# Fitting an antibody to a PadR-family regulator

A surface that mixes charged side chains, exposed hydrophobic groups and a glycine-rich loop poses a chemical problem: a binder must cover the nonpolar parts while satisfying the polar groups it buries. Here the surface belonged to a cyanobacterial PadR-family transcriptional regulator, and the binder was an antibody Fv.

Target: MAQKRKDKPQTEKPVRLSAIDEDILTVLLGREFYGLEILDELNQGRPITLSFGSLYPALNRLEKKGLISWRWGDEVDDSGGARRKYYKVTGLGANTLSGVQQYRSMLAQRSGQGQLAWRLL

Starting antibody: VH: QITLKESGPTLVKPTQTLTLTCTFSGFSLPPSRLAFSWIRQPPGKALEWLALIYSDRFKLNNPSLKSRLTVTKDTSKNQVVLTMTNMDPVDTATYYCARVVNGRYLDYWGQGTLVTVSS VL: DIQMTQSPSSLSTSVGDRVTITCRASQGIMSILAWYQQKPGKAPKLLIYEASTLVSGVASRFSGSGSGTDFTFTISSLQPEDVATYFCQQAFSQPPTFGQGTKLEIK

A model of the two together, with the target as the first chain:
Amino acid sequence: MAQKRKDKPQTEKPVRLSAIDEDILTVLLGREFYGLEILDELNQGRPITLSFGSLYPALNRLEKKGLISWRWGDEVDDSGGARRKYYKVTGLGANTLSGVQQYRSMLAQRSGQGQLAWRLL
Amino acid sequence: QITLKESGPTLVKPTQTLTLTCTFSGFSLPPSRLAFSWIRQPPGKALEWLALIYSDRFKLNNPSLKSRLTVTKDTSKNQVVLTMTNMDPVDTATYYCARVVNGRYLDYWGQGTLVTVSS
Amino acid sequence: DIQMTQSPSSLSTSVGDRVTITCRASQGIMSILAWYQQKPGKAPKLLIYEASTLVSGVASRFSGSGSGTDFTFTISSLQPEDVATYFCQQAFSQPPTFGQGTKLEIK
């Protein structure tokens, strides 16, 4: 029975991700999308679809927390072109997401261990 | 060269269905990654947004016209099609298609087509 | 729907003058605002997006500023080719809505 010490005094920022934040980070993991592509990905199979009005504030919030970054896309034709913002997850964003996923896995493991013990008894 | 061009009838009778086609070319992104909107402008009046299409599953219509509007995109033909049912003289306007950037801004516009609705 | 109110509705001024047009949103829209130029018989042309970002190839005499509810569009030195109607547009919430326009003329 291995004991793993995961809890020690933290000098790191606490993990504070909403469900939408987790979904955005997950969609961007290893990929670079502009806002419309993010919204399209998020809404595939989603029971209640998101709007631009909910997506863009969430992207702004995640960027201010340093969990995502963005760049301007390639310049389009000079005669009226606007550039896209392409988003990607940062190292901090990926680590934060991984931490949440590990915690969720740990909760499931404890639930599974309790259920298994009950069955064996 | 980036171009958008609206085509379709210029005169429609009340109660008829309007179908407009926007043919686009010259964008650096493939058609499947492009979004387009339809906008209209009655003579001497403000612009009114009608619809946005990105894909078959990602379409938005102006709520005030929702039941009258259908928008489709055919990426193989580089076309976006607007269908508007039950036309009325108040729908007389210049109809534009435009490329949408960031889901928000309209950076390339077609020249527009004036559609007159009268008996 | 978010109402966009422009001021003034028309403006007549001289070549070389500084032109200022304001746009007010009925609720906060962050900086999610665009400015368009429309010449008679022509489609609108996007000049500025995200309140202050010039589209590539747009003359540097055009500028925009503001956030929240109050926005300003400026032409630093009016040129004859700037005779047009100018519109603001919010894209913060659906449906996107436009200002009624400001008609700019030269004396």

All structures and outcomes came from computational prediction, and none from an assay. Each variant was compared with the baseline, the best design up to that point. Antibody residues are marked heavy or light and numbered sequentially along each chain.

## Heavy R99→Y

Once heavy R99→Y was made, the antibody was predicted to grip the target more tightly than the starting design did. The arginine, in CDR-H3, had placed its positive charge near target R84. Tyrosine formed a hydrogen bond with that residue instead, probably turning repulsion into attraction, although heavy R33 now approached R84 with both a backbone hydrogen bond and a like charge. This variant became the baseline.

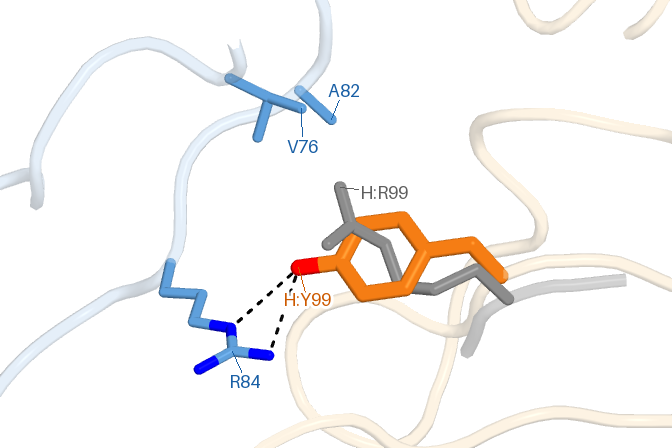
Heavy R99→Y, with the old side chain gray, the new one orange, and target V76, A82 and R84 blue. Only one of the repeated predictions is pictured each time, with dashes for its possible hydrogen bonds; a bond that most other predictions lack is treated as absent in the text.

## Light I32→M

Light I32→M made no appreciable difference to predicted complex formation. Both hydrophobic side chains rested against target Y56 from CDR-L1, and isoleucine was retained.

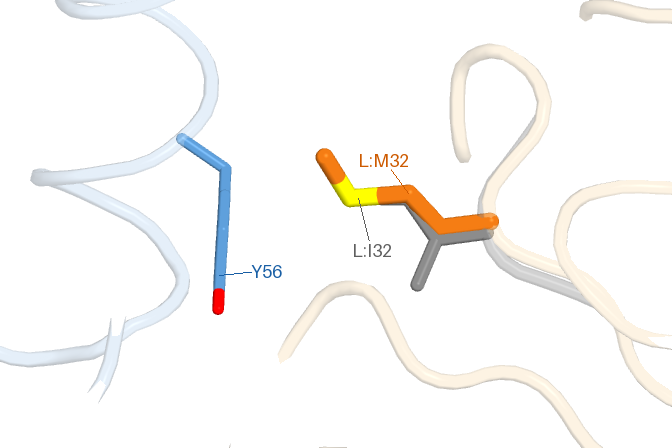
Light I32→M beside target Y56.

## Heavy F58→H, heavy N102→D and light T53→Y

Together, heavy F58→H, heavy N102→D and light T53→Y strengthened predicted binding. In CDR-L2, tyrosine lay against target W72, which threonine had only grazed. In CDR-H2, histidine kept phenylalanine's contacts with target L36 and L39 but lost D40 and F52. In CDR-H3, aspartate still touched target R84 and bonded to the K85 backbone, but lacked asparagine's hydrogen bonds with Y56 and R83.

The added aromatic contact may have outweighed these losses, though no replacement was isolated. All three were carried forward.

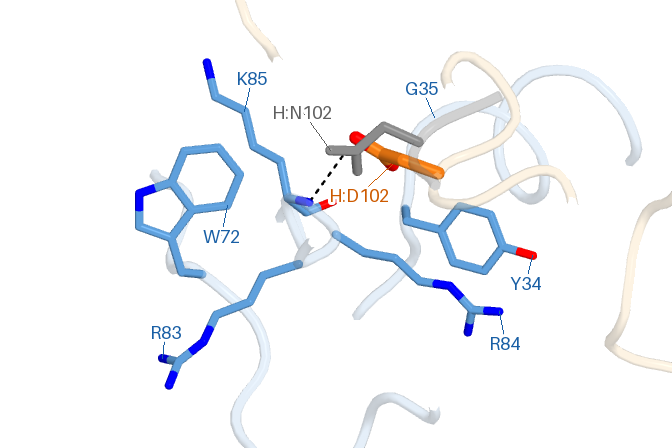
Heavy N102→D near target W72, R83, R84 and K85.

## Light I32→M

The light I32→M variant was modelled to engage the target about as strongly as the new baseline did. Methionine again preserved the contact with target Y56, while heavy D102 lost its contacts with target R84 and K85 at no evident cost. The baseline stood.

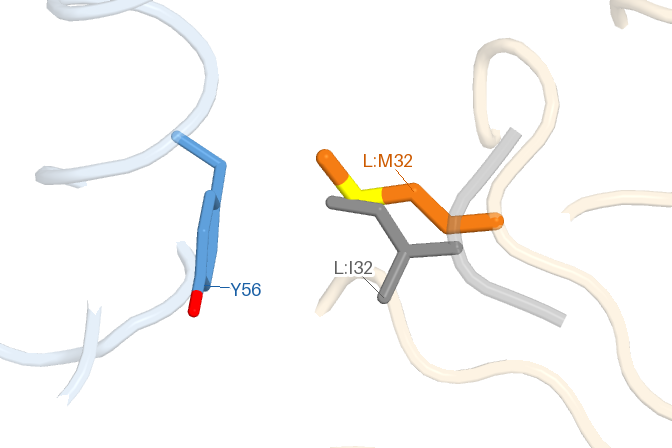
Light I32→M and target Y56.

## Heavy Y54→L, H58→F and D102→N

With heavy Y54→L, H58→F and D102→N in place, the predicted grip loosened. Leucine in CDR-H2 touched target L36 and D40, as tyrosine had. Phenylalanine added target D40 to histidine's contacts, and asparagine recovered hydrogen bonds with target Y56 and R83. These contacts did not explain the loss, and the set was discarded.

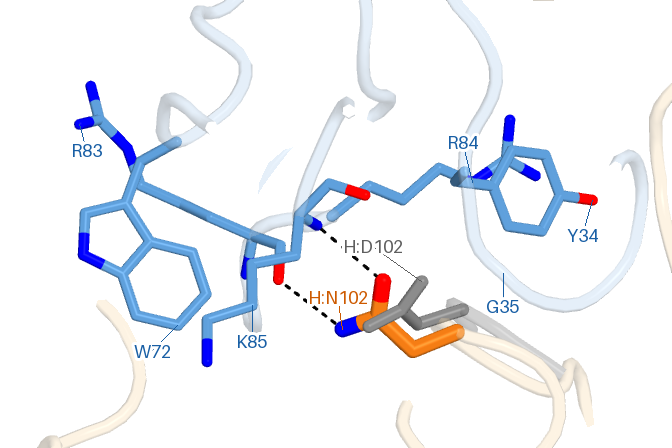
Heavy D102→N near target Y34, R83, R84 and K85.

## Heavy D107→N

The computed consequence of heavy D107→N for complex formation was negligible. The CDR-H3 aspartate had hydrogen-bonded to the backbone of target G81 and A82. Asparagine lay against both but bonded only to A82, suggesting that the charge was dispensable. Aspartate stayed.

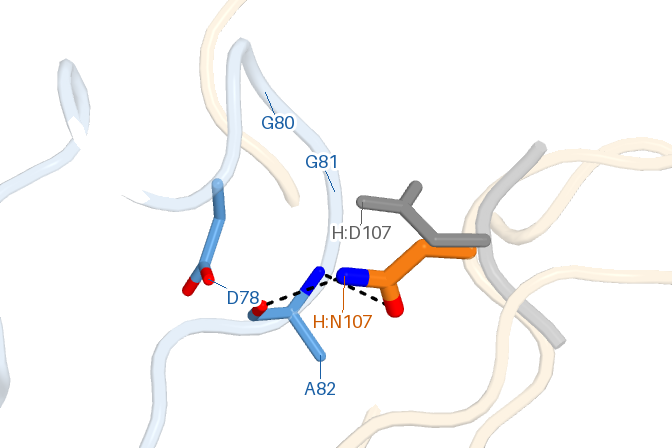
Heavy D107→N beside target D78, G80, G81 and A82.

## Heavy S28→N

Heavy S28→N left predicted binding essentially unchanged. This CDR-H1 position kept its backbone hydrogen bond to target S79, while serine's side-chain bond gave way to simple contact. The replacement was not adopted.

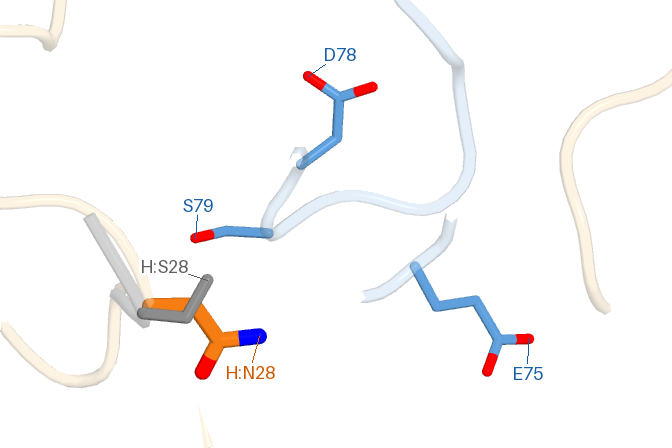
Heavy S28→N with target E75, D78 and S79.

## Heavy H58→Y

The heavy H58→Y variant engaged the target about as strongly as the baseline in the prediction. The larger ring reached target F52 as well as L36 and L39, but the extra coverage brought no evident benefit, so histidine remained.

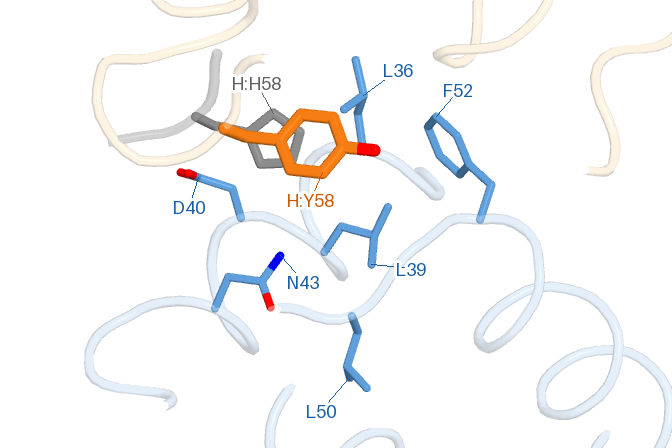
Heavy H58→Y among target L36, L39, D40 and F52.

## Heavy D107→S

After heavy D107→S, the antibody was expected to hold the target about as tightly as before. Serine kept the hydrogen bond to the target A82 backbone and lost that to G81. Aspartate, asparagine and serine all bonded to A82, which may explain the tolerance here. The baseline was kept.

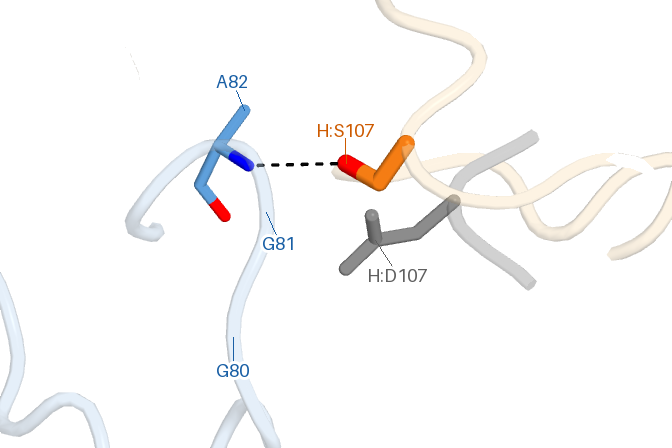
Heavy D107→S beside target G80, G81 and A82.

## Light Q94→D

For light Q94→D, the consequence was a gain in predicted complex formation. Both glutamine and aspartate in CDR-L3 merely brushed target F52, so direct contact offered no explanation. The effect may have been indirect: heavy R104 now met target F52, and the heavy G103 backbone bonded to target Y56. The replacement joined the baseline.

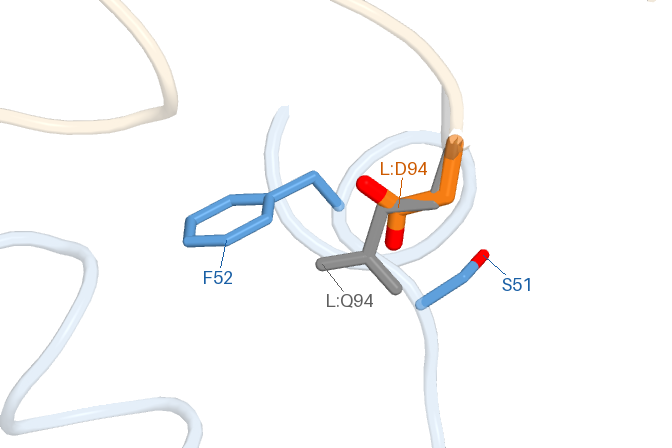
Light Q94→D near target S51 and F52.

## Heavy Y99→W, light Y49→E and light Y53→I

Combining heavy Y99→W, light Y49→E and light Y53→I greatly weakened predicted binding. Light Y49, a framework residue, had lain against target W72, A82 and R83 and bonded to the R83 backbone; glutamate scarcely reached them. Isoleucine preserved contact with target W72, and tryptophan met target G80 and R84, where heavy Y99 had by then only skimmed R84. Light M30 and F92 also lost contact with target Y56.

Removing the framework ring was a plausible cause, but it was not tested alone. The variant was dropped.

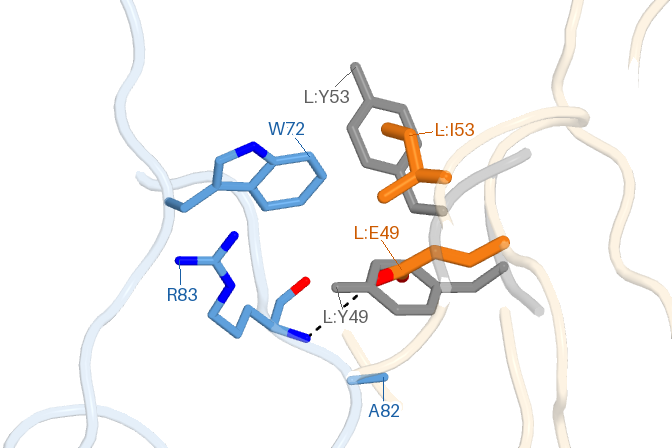
Light Y49→E and Y53→I with target W72, A82 and R83.

## Heavy L34→K, H58→Y and D102→I

The variant carrying heavy L34→K, H58→Y and D102→I was predicted to engage the target less strongly than the baseline did. Isoleucine touched target W72, R83 and R84 but forfeited aspartate's hydrogen bond to the K85 backbone. Lysine replaced a CDR-H1 leucine that had no stable target contact, bringing positive charge to the fringe of target Y34 and R84. Tyrosine added contacts with target L36 and F52.

Because that tyrosine alone had been neutral earlier, the lost bond or the added charge seemed likelier causes. None of the replacements was kept.

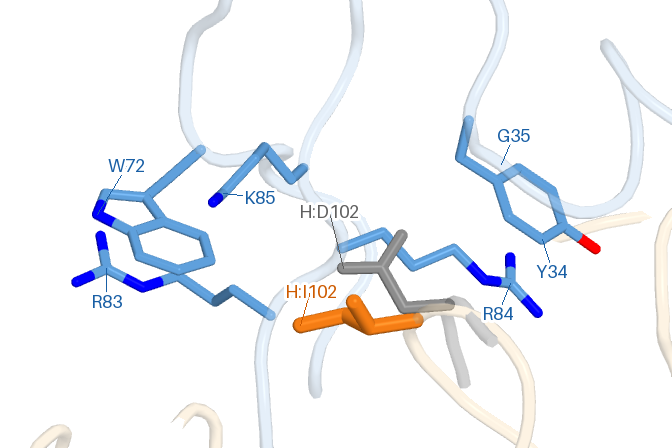
Heavy D102→I near target W72, R83, R84 and K85.

## Heavy D102→N

Once heavy D102→N was made alone, the modelled grip tightened. Asparagine retained the interactions with target R84 and K85, added a hydrogen bond to the R83 backbone, and bonded to target Y56 through its own backbone, in place of heavy G103. An amide can donate hydrogen bonds to backbone carbonyls whereas a carboxylate cannot, which probably mattered more than matching the nearby positive charges.

This variant became the baseline. It suggested that the earlier combination containing heavy N102→D had improved despite that replacement, and that the one containing its reversal had suffered from its other changes.

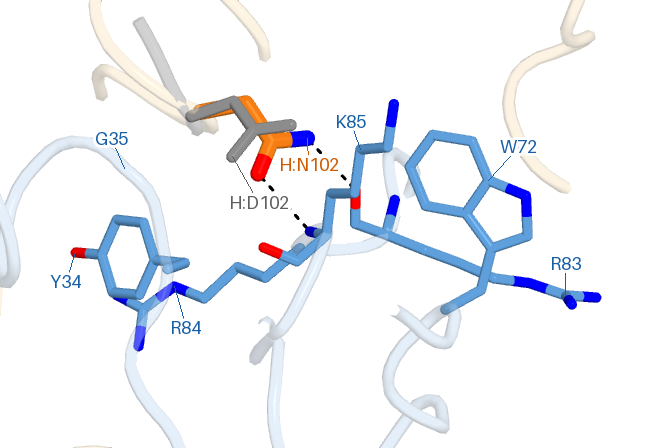
Heavy D102→N with target Y34, R83, R84 and K85.

## Light I32→M

On this baseline, light I32→M brought a loss in predicted complex formation. Methionine gave up isoleucine's contact with target Y56 and only grazed N60. Elsewhere, heavy Y54 lost target D40 and heavy H58 lost target L36, suggesting a shifted fit. Methionine thus seemed tolerable only while it reached Y56, and isoleucine was retained.

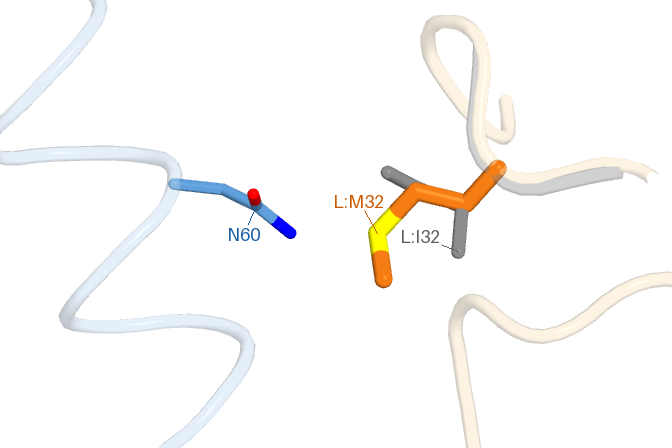
Light I32→M near target N60, with the old antibody superimposed on the new pose.

## Heavy L60→Y, V101→G and N102→D

Heavy L60→Y, V101→G and N102→D together weakened predicted binding. Neither residue at heavy position 60 made lasting contact with the target. Glycine exchanged valine's packing against target R84 for a backbone hydrogen bond, while aspartate lost asparagine's bonds with target Y56, R83 and K85. Heavy F27 and S28 also let go of target S79. The result fitted a preference for asparagine, although glycine's flexibility could also have contributed. The baseline stood.

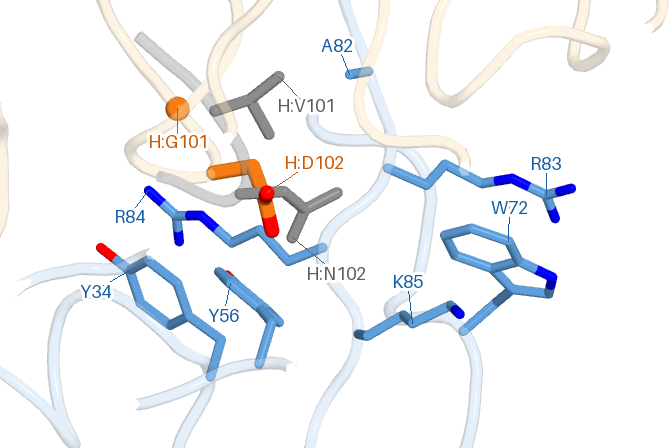
Heavy N102→D and V101→G with target Y56, R83, R84 and K85.

## The resulting design

The best design carried heavy F58→H, heavy R99→Y, light T53→Y and light Q94→D, with heavy N102 restored. Its predicted binding was far better than that of the starting antibody, and its interface was modelled with moderate confidence.

Final antibody: VH: QITLKESGPTLVKPTQTLTLTCTFSGFSLPPSRLAFSWIRQPPGKALEWLALIYSDRHKLNNPSLKSRLTVTKDTSKNQVVLTMTNMDPVDTATYYCAYVVNGRYLDYWGQGTLVTVSS VL: DIQMTQSPSSLSTSVGDRVTITCRASQGIMSILAWYQQKPGKAPKLLIYEASYLVSGVASRFSGSGSGTDFTFTISSLQPEDVATYFCQQAFSDPPTFGQGTKLEIK

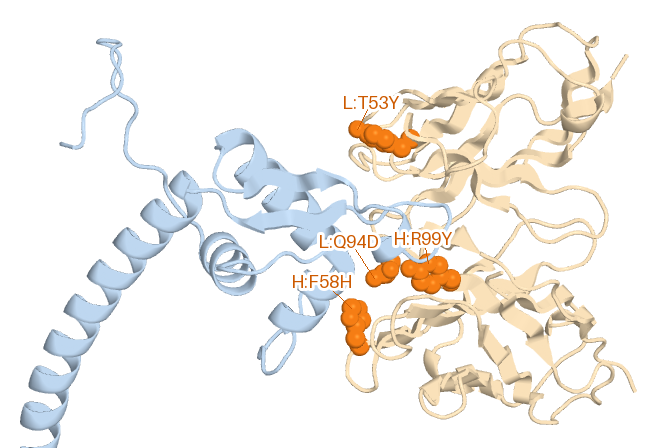
The final complex, with the target pale blue, the antibody pale orange, and side chains that differ from the start as orange spheres.

## What the target asked of a binder

Around target R83 to K85, the predictions favored neutral hydrogen-bonding side chains: tyrosine over arginine at heavy 99, and asparagine over aspartate at heavy 102, with heavy V101 alongside. The favored design covered target W72 with the rings of light Y49 and Y53, although neither was tested alone, and met target Y56 with hydrophobic light I32. Aspartate was preferred at light 94, perhaps indirectly.

Heavy Y54 and H58 covered the target helix around L36, with tyrosine also accepted at heavy 58. Heavy 28 and 107 tolerated other small polar residues against the target's S79 to A82 loop. The predictions argued against adding positive charge beside target R84 or placing methionine at light 32 and, less certainly, against removing the tyrosines at light 49 and heavy 54 or making heavy 102 hydrophobic.